Client: The target is a DUF1642 domain-containing protein from Bacillaceae, possibly just one domain of it.

Target sequence: MKKVKVRASQAQMIENHRNAFETLMLKRMDENCGTVLDDVRVYDVARAFFIGYEVEPEFKVGDWVVYEQGNVGQYGDKPIVLKNPVVRHATPEEIAQEKERRWWKLHGREVWELKQGDILRRPEDEHTMVVTSVGRAEDMTVVNYEGDDYVYFCDVKKEYKVSSFAENRLDVNPNE

Starting minibinder: MKIKFKEIDEGNYVLLGTDPDIEVFYIQLDEERAILFILDKKNRKVSYKEVPLEEVLELIKNN

Here is the predicted structure of the unmutated complex.
């Protein structure tokens, strides 16, 4: 007989009810109270209890996870040469931040690392600016742009997108 | 009460009675033993009993 495959949390619930099978089954059948076993057939809960089960990996290839070192990545998308244990699934915010970091890295940048010549565009009104530097105005970080003007960096991050990175501009000679 | 069998997996059967609130199925433990389960959804009752596997196979064969 093939053993039922369950997740670790499901196994724990089954083990917590080893002396209370009737209670386990009633909890599983309760339409008004969800449990971790709701995606396991009633028949399979009974099989897991009496015959046993195999614990399937909590993480699947492609899942966004947080590693012990604090970095975010996708589980098993490349051979693991170094042991970096998975701690948990990543939150939607953590996923978005990692995707943003990867987008900047594809362009050789840290997140919101602006350089002279970058072109920014504000989608709301199509305002554009060519970055000259990142600097300070009193206590605030600012993005200076052509025309001797600036925008506060916090507003840039909220309202602008990079239209073209300086090194990717079409008016730059690629042979150089 | 008439009981019909429905195969849910290879070699595993659910006994379908005329009452939609009652499910009956079995689990084979080994070559000689099975556990027969009766789930009564309406009255929220769970009953089960270890039975000879041959008894279950006769129920399947005769229905």

How does the binder sit?

Consultant: All structures and outcomes here are computed predictions, not measurements. The binder lays a sheet across the target's helices. Its Ile8, Asn12 and Phe25 meet target Tyr43, while Ile27, Ile35, Phe37 and Tyr48 cover a patch including target Phe21, Ala46 and Phe50. Binder Leu39 and Val46 reach target Met29 and Met25, respectively, and binder Asp9 forms a salt bridge with target Arg41.

Client: What does the opening round, K45W/Y48E in strand 5, do?

Consultant: It is predicted to bind worse, so the starting design remains the current lead. Binder Lys45 only grazed target Leu26, but Tyr48 lay against target Phe21 and Phe50. The variant has no reliable placement. A carboxylate probably suits those rings poorly, though either edit could be responsible.

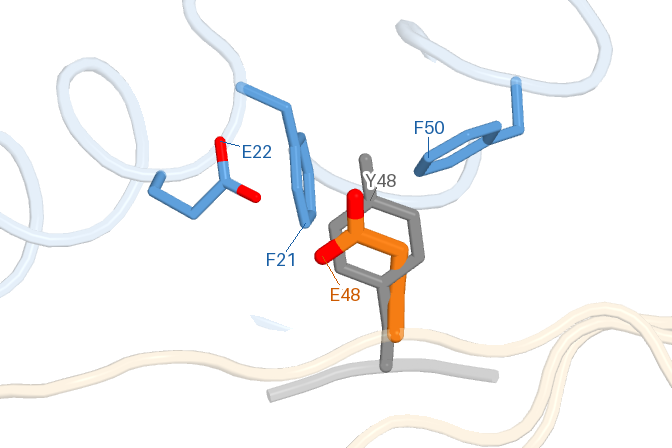
Y48E near target Phe21, Glu22 and Phe50, with the old side chain gray, the new one orange and target residues blue. Throughout, dashed lines are the polar contacts of just the one model drawn; a bond that most other predictions lack is treated as absent in the text.

Client: And E10G, in a loop?

Consultant: The predicted effect is positive, and it becomes the current lead. Neither residue holds a steady target contact. Elsewhere, binder Phe25 gains target Val42, and Ile27 trades target Ala46 for Tyr43 and Phe50. A more flexible loop may let the sheet settle differently.

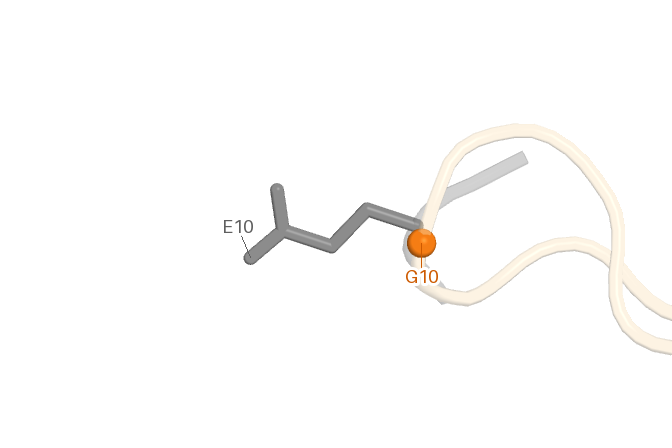
E10G, with no target residue near enough to draw.

Client: What about D9Y/I35V/L39S, in strands 1 and 4?

Consultant: It scores far below the current lead and is dropped. Its position on the target is uncertain. The edits remove the charge that paired with target Arg41 and shrink the hydrophobic side chains that met target Phe50 and Met29. Any of these could matter.

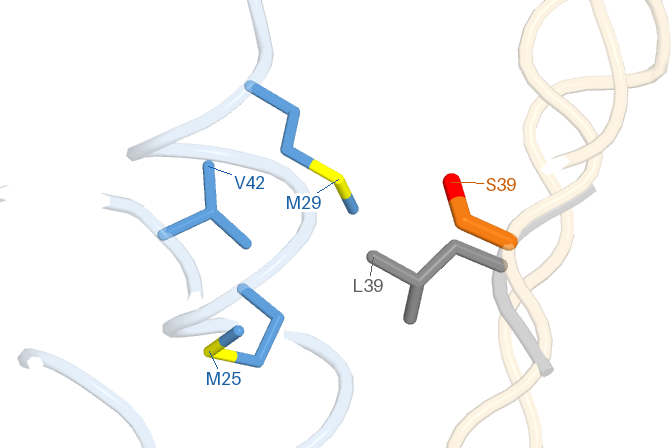
L39S beside target Met25, Met29 and Val42.

Client: How does Y48K fare alone?

Consultant: The calculation disfavors it, so tyrosine stays. Lysine still reaches target Phe21 and Phe50 but loses Glu22. In this setting, a flexible chain may cover those rings less well than an aromatic one.

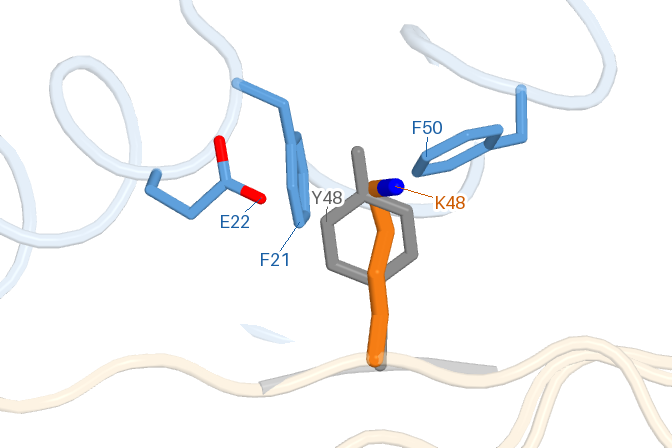
Y48K with target Phe21, Glu22 and Phe50.

Client: And V46L, also in strand 5?

Consultant: Expect a weaker binder, so valine is kept. It touches target Glu22, Met25 and Leu26, whereas leucine touches Phe21 and Met25. The shorter, branched residue probably fits better, and it also suits a strand.

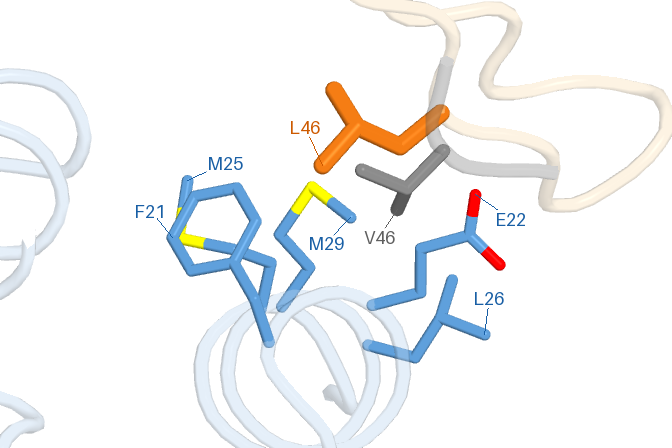
V46L among target Phe21, Glu22, Met25, Leu26 and Met29.

Client: What comes of G10E/N63Q, in the loop and at the C-terminus?

Consultant: The predicted effect is negative, and neither is retained. Neither position engages the target steadily, before or after. Binder Phe25 loses target Val42, consistent with undoing the earlier glycine edit, though N63Q may contribute.

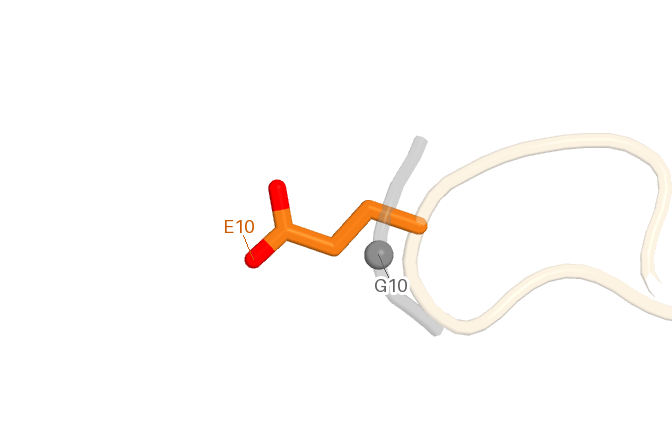
G10E, without any target residue in drawing range.

Client: How about I8V/K41Y, in strand 1 and a loop?

Consultant: This pair is predicted to bind better and joins the current lead. Binder Val8 keeps isoleucine's contact with target Tyr43. Binder Tyr41 reaches target Met29, where lysine had no stable partner, and binder Val46 gains Met29 too. A ring against methionine is a plausible benefit, but neither edit is isolated.

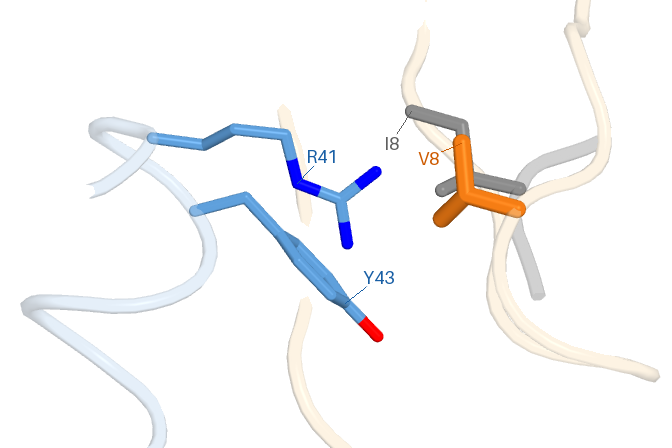
I8V near target Arg41 and Tyr43.

Client: And Y26L/I27M/L39D, in strands 3 and 4?

Consultant: It is strongly disfavored by the calculation and discarded. No dependable binding arrangement emerges. Binder Tyr26 only brushed the target, but Ile27 spanned target Tyr43 to Ile51, and Leu39 met target Met25 and Met29. Burying aspartate against methionines is probably costly, though the other edits share suspicion.

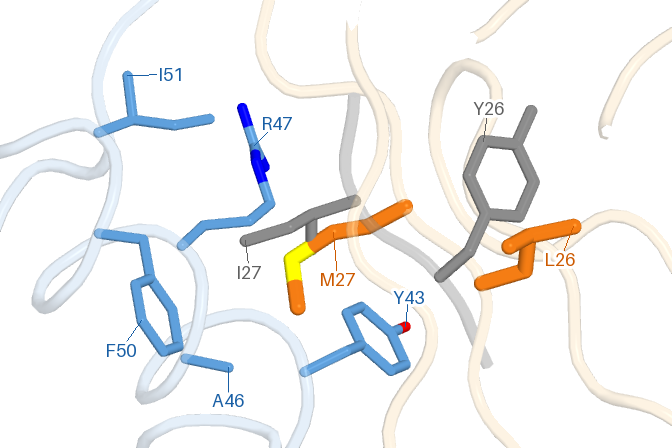
I27M and Y26L with target Tyr43, Ala46, Arg47, Phe50 and Ile51.

Client: What does N12A/V14K do in strand 2?

Consultant: It scores level with the current lead, which stands. Binder Ala12 touches target Tyr43 without asparagine's hydrogen bond, and Lys14 loses valine's contact with that ring. Binder Asp9 and the Gly10 backbone make new contacts with target Arg47, while Ile27 loses target Phe50 and Ile51. Gains and losses may cancel.

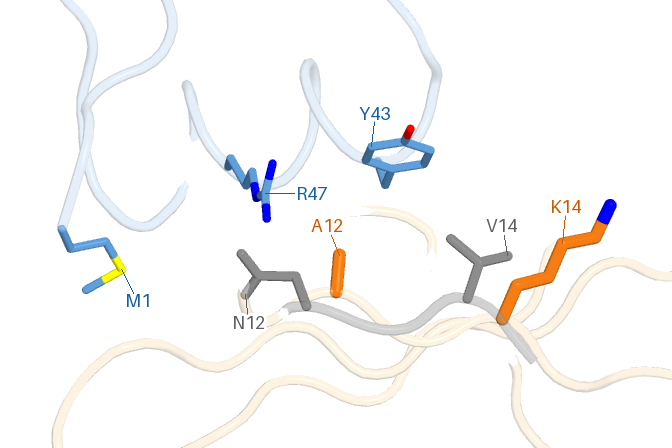
N12A and V14K near target Met1, Tyr43 and Arg47.

Client: And N12A/I27V/Y48K, across three strands?

Consultant: The predicted effect is neutral, and nothing carries forward. Binder Ala12 leaves target Tyr43, Val27 loses target Tyr43 and Phe50, and Lys48 keeps target Phe21 and Phe50. Binder Gln28 gains target Met1, while Asp9 loses its salt bridge to target Arg47. These contacts do not clearly explain why Y48K is tolerated here.

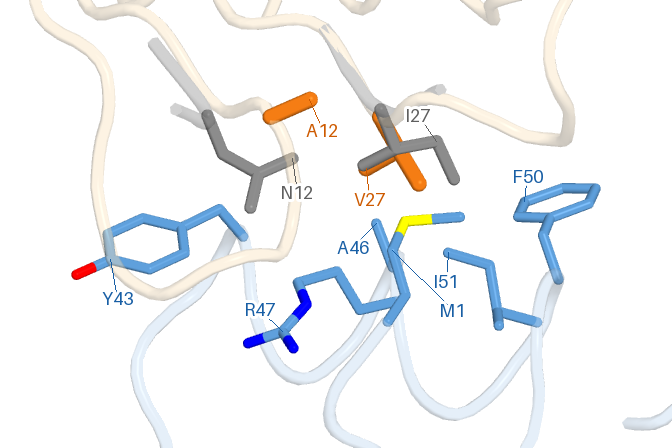
I27V and N12A with target Met1, Tyr43, Ala46, Arg47, Phe50 and Ile51.

Client: What about N12A by itself?

Consultant: It is predicted to bind about as well, leaving the current lead unchanged. Alanine still touches target Tyr43, so the hydrogen bond seems dispensable. Binder Asp9 loses both its attraction to target Arg47 and its repulsion from target Asp44.

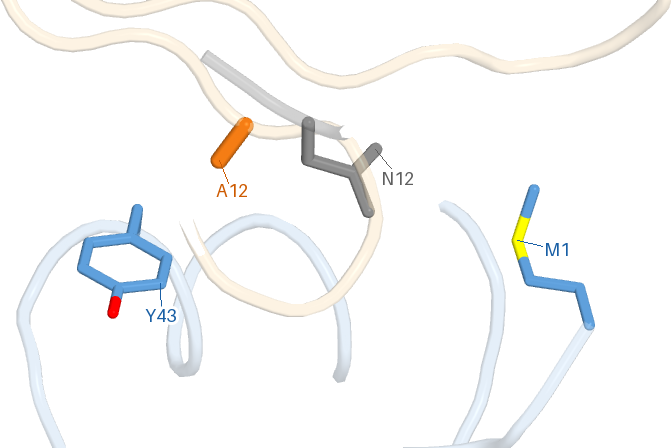
N12A beside target Met1 and Tyr43.

Client: And G10E/N12A/D21N, which adds two loop edits to that?

Consultant: The calculation favors it, making it the current lead. The binder's Glu10 backbone now hydrogen-bonds to target Arg47, and binder Arg44 to the backbone of target Leu26. Binder Ala12 stays against target Tyr43, position 21 still has no steady contact, and Ile27 loses target Tyr43 and Ile51. No edit earns sole credit, and since glycine scored above glutamate earlier, position 10 appears to depend on context.

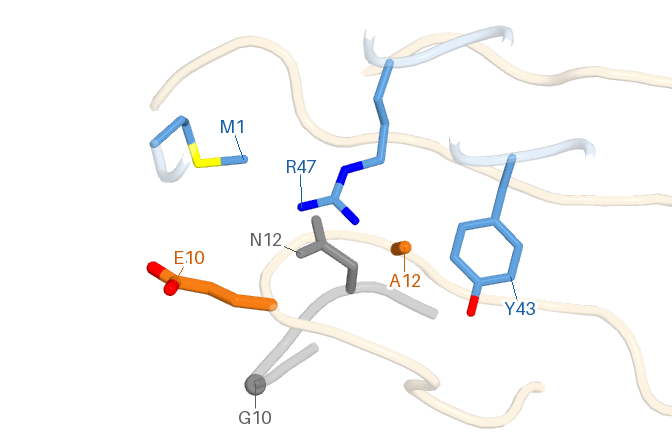
N12A and G10E near target Met1, Tyr43 and Arg47.

Client: How does I27V fare alone?

Consultant: It scores below the current lead, so isoleucine stays. Valine keeps target Arg47 but exchanges Ala46 for Ile51. Isoleucine's extra carbon may fill this spot better, although valine was tolerated in the earlier combination.

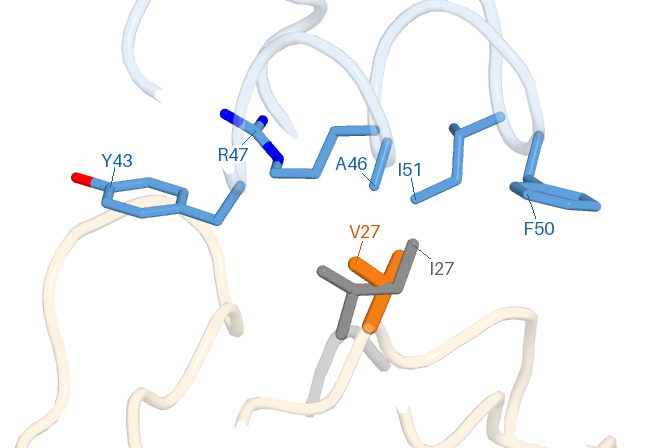
I27V with target Tyr43, Ala46, Arg47, Phe50 and Ile51.

Client: What about E23I/I27F/F37W, in strands 3 and 4?

Consultant: It is expected to be a much weaker binder and is set aside. Binder Ile23 loses glutamate's faint contact with target Val42. Binder Phe27 adds target Phe50 and Ile51, while Trp37 adds target Met25, Val42 and Tyr43 but loses Phe50. Meanwhile, binder Glu10, Val14 and Phe25 all lose contacts. The larger rings may push their neighbors off the surface.

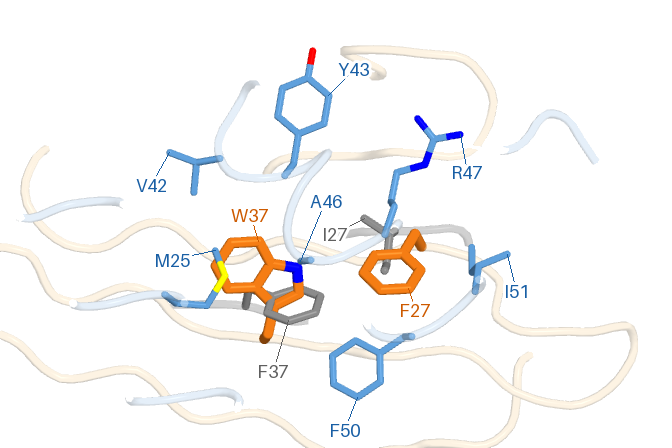
F37W and I27F among target Met25, Val42, Tyr43, Ala46, Arg47, Phe50 and Ile51.

Client: And L39F, in strand 4?

Consultant: The predicted effect is strongly negative, so leucine remains. Both residues meet target Met25, Met29 and Val42, so the contacts alone do not explain it. Perhaps a rigid ring fits poorly in a space that suits leucine.

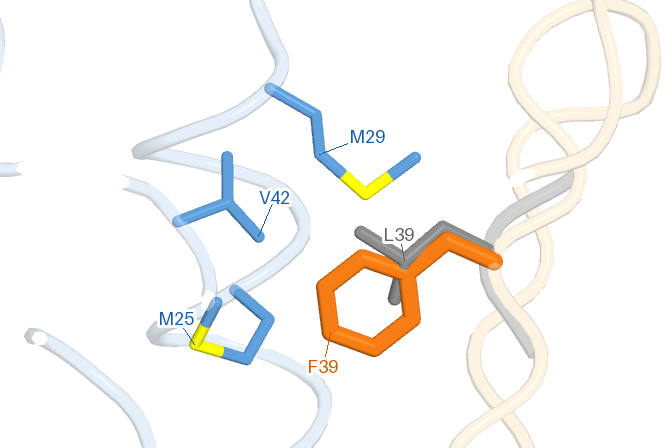
L39F against target Met25, Met29 and Val42.

Client: What does R44L do in strand 5?

Consultant: It scores about the same and is not adopted. Arginine lies against target Leu26 and hydrogen-bonds to its backbone, while leucine merely skims it. Binder Glu10 also loses its bond to target Arg47. Neither hydrogen bond appears essential.

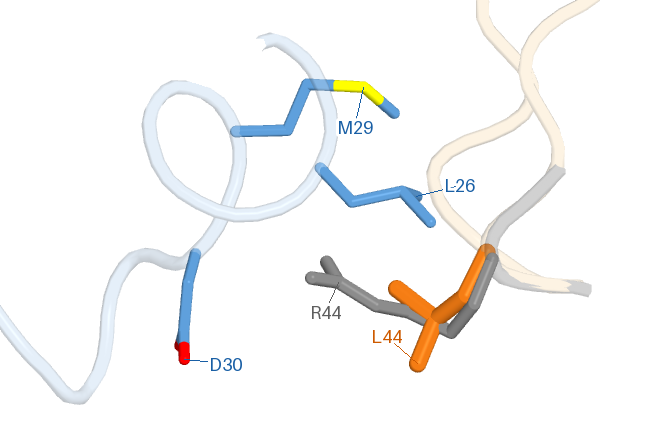
R44L near target Leu26, Met29 and Asp30.

Client: And L39V/Y41Q, in strand 4 and the following loop?

Consultant: It is predicted to bind far worse, and the current lead holds. Both new residues touch target Met29, but Val39 loses target Met25 and Val42, and binder Arg44 loses its hydrogen bond. Valine is probably too short, though losing the tyrosine ring may also count.

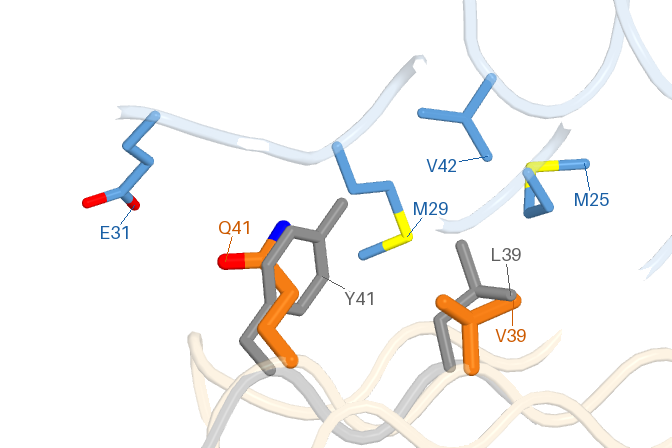
L39V and Y41Q with target Met25, Met29, Glu31 and Val42.

Client: Which design comes out best overall?

Consultant: The one from the G10E/N12A/D21N round. It differs from the start by I8V/N12A/D21N/K41Y and is predicted to bind far better, with a confidently modelled interface.

Final sequence: MKIKFKEVDEGAYVLLGTDPNIEVFYIQLDEERAILFILDYKNRKVSYKEVPLEEVLELIKNN

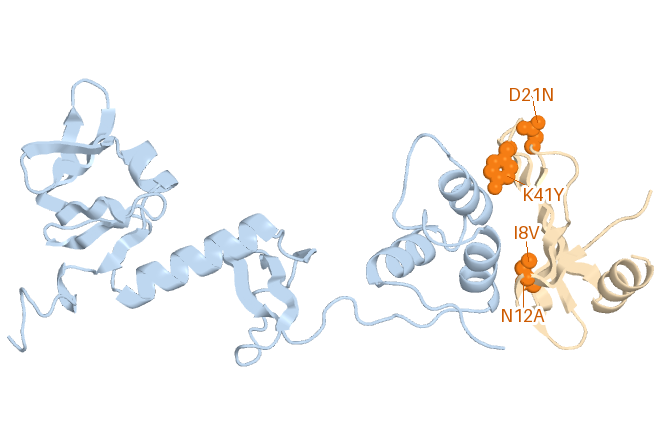
The final complex, with the target pale blue, the binder pale orange and side chains that differ from the start as orange spheres.

Client: So what does this target want from a binder?

Consultant: The predictions favor a hydrophobic sheet face with closely matched side-chain sizes. Binder Leu39, against target Met25, Met29 and Val42, looks especially sensitive, as every variant replacing it scores far lower. Beside it, compact Val46 is favored, and aromatic Tyr41 plausibly helps cover target Met29.

Binder Phe25, Ile27, Ile35, Phe37 and Tyr48 cover the patch around target Phe21, Ala46 and Phe50, with isoleucine at 27 and tyrosine at 48 preferred in single edits. Small nonpolar residues at binder positions 8, 12 and 14 suit target Tyr43. Binder Asp9 pairs with target Arg41 and Arg47, though its value is never isolated, and the hydrogen bonds from binder positions 12 and 44 look optional.

The predictions argue against enlarging the central side chains, shrinking Leu39 or putting acidic residues against the hydrophobic patches.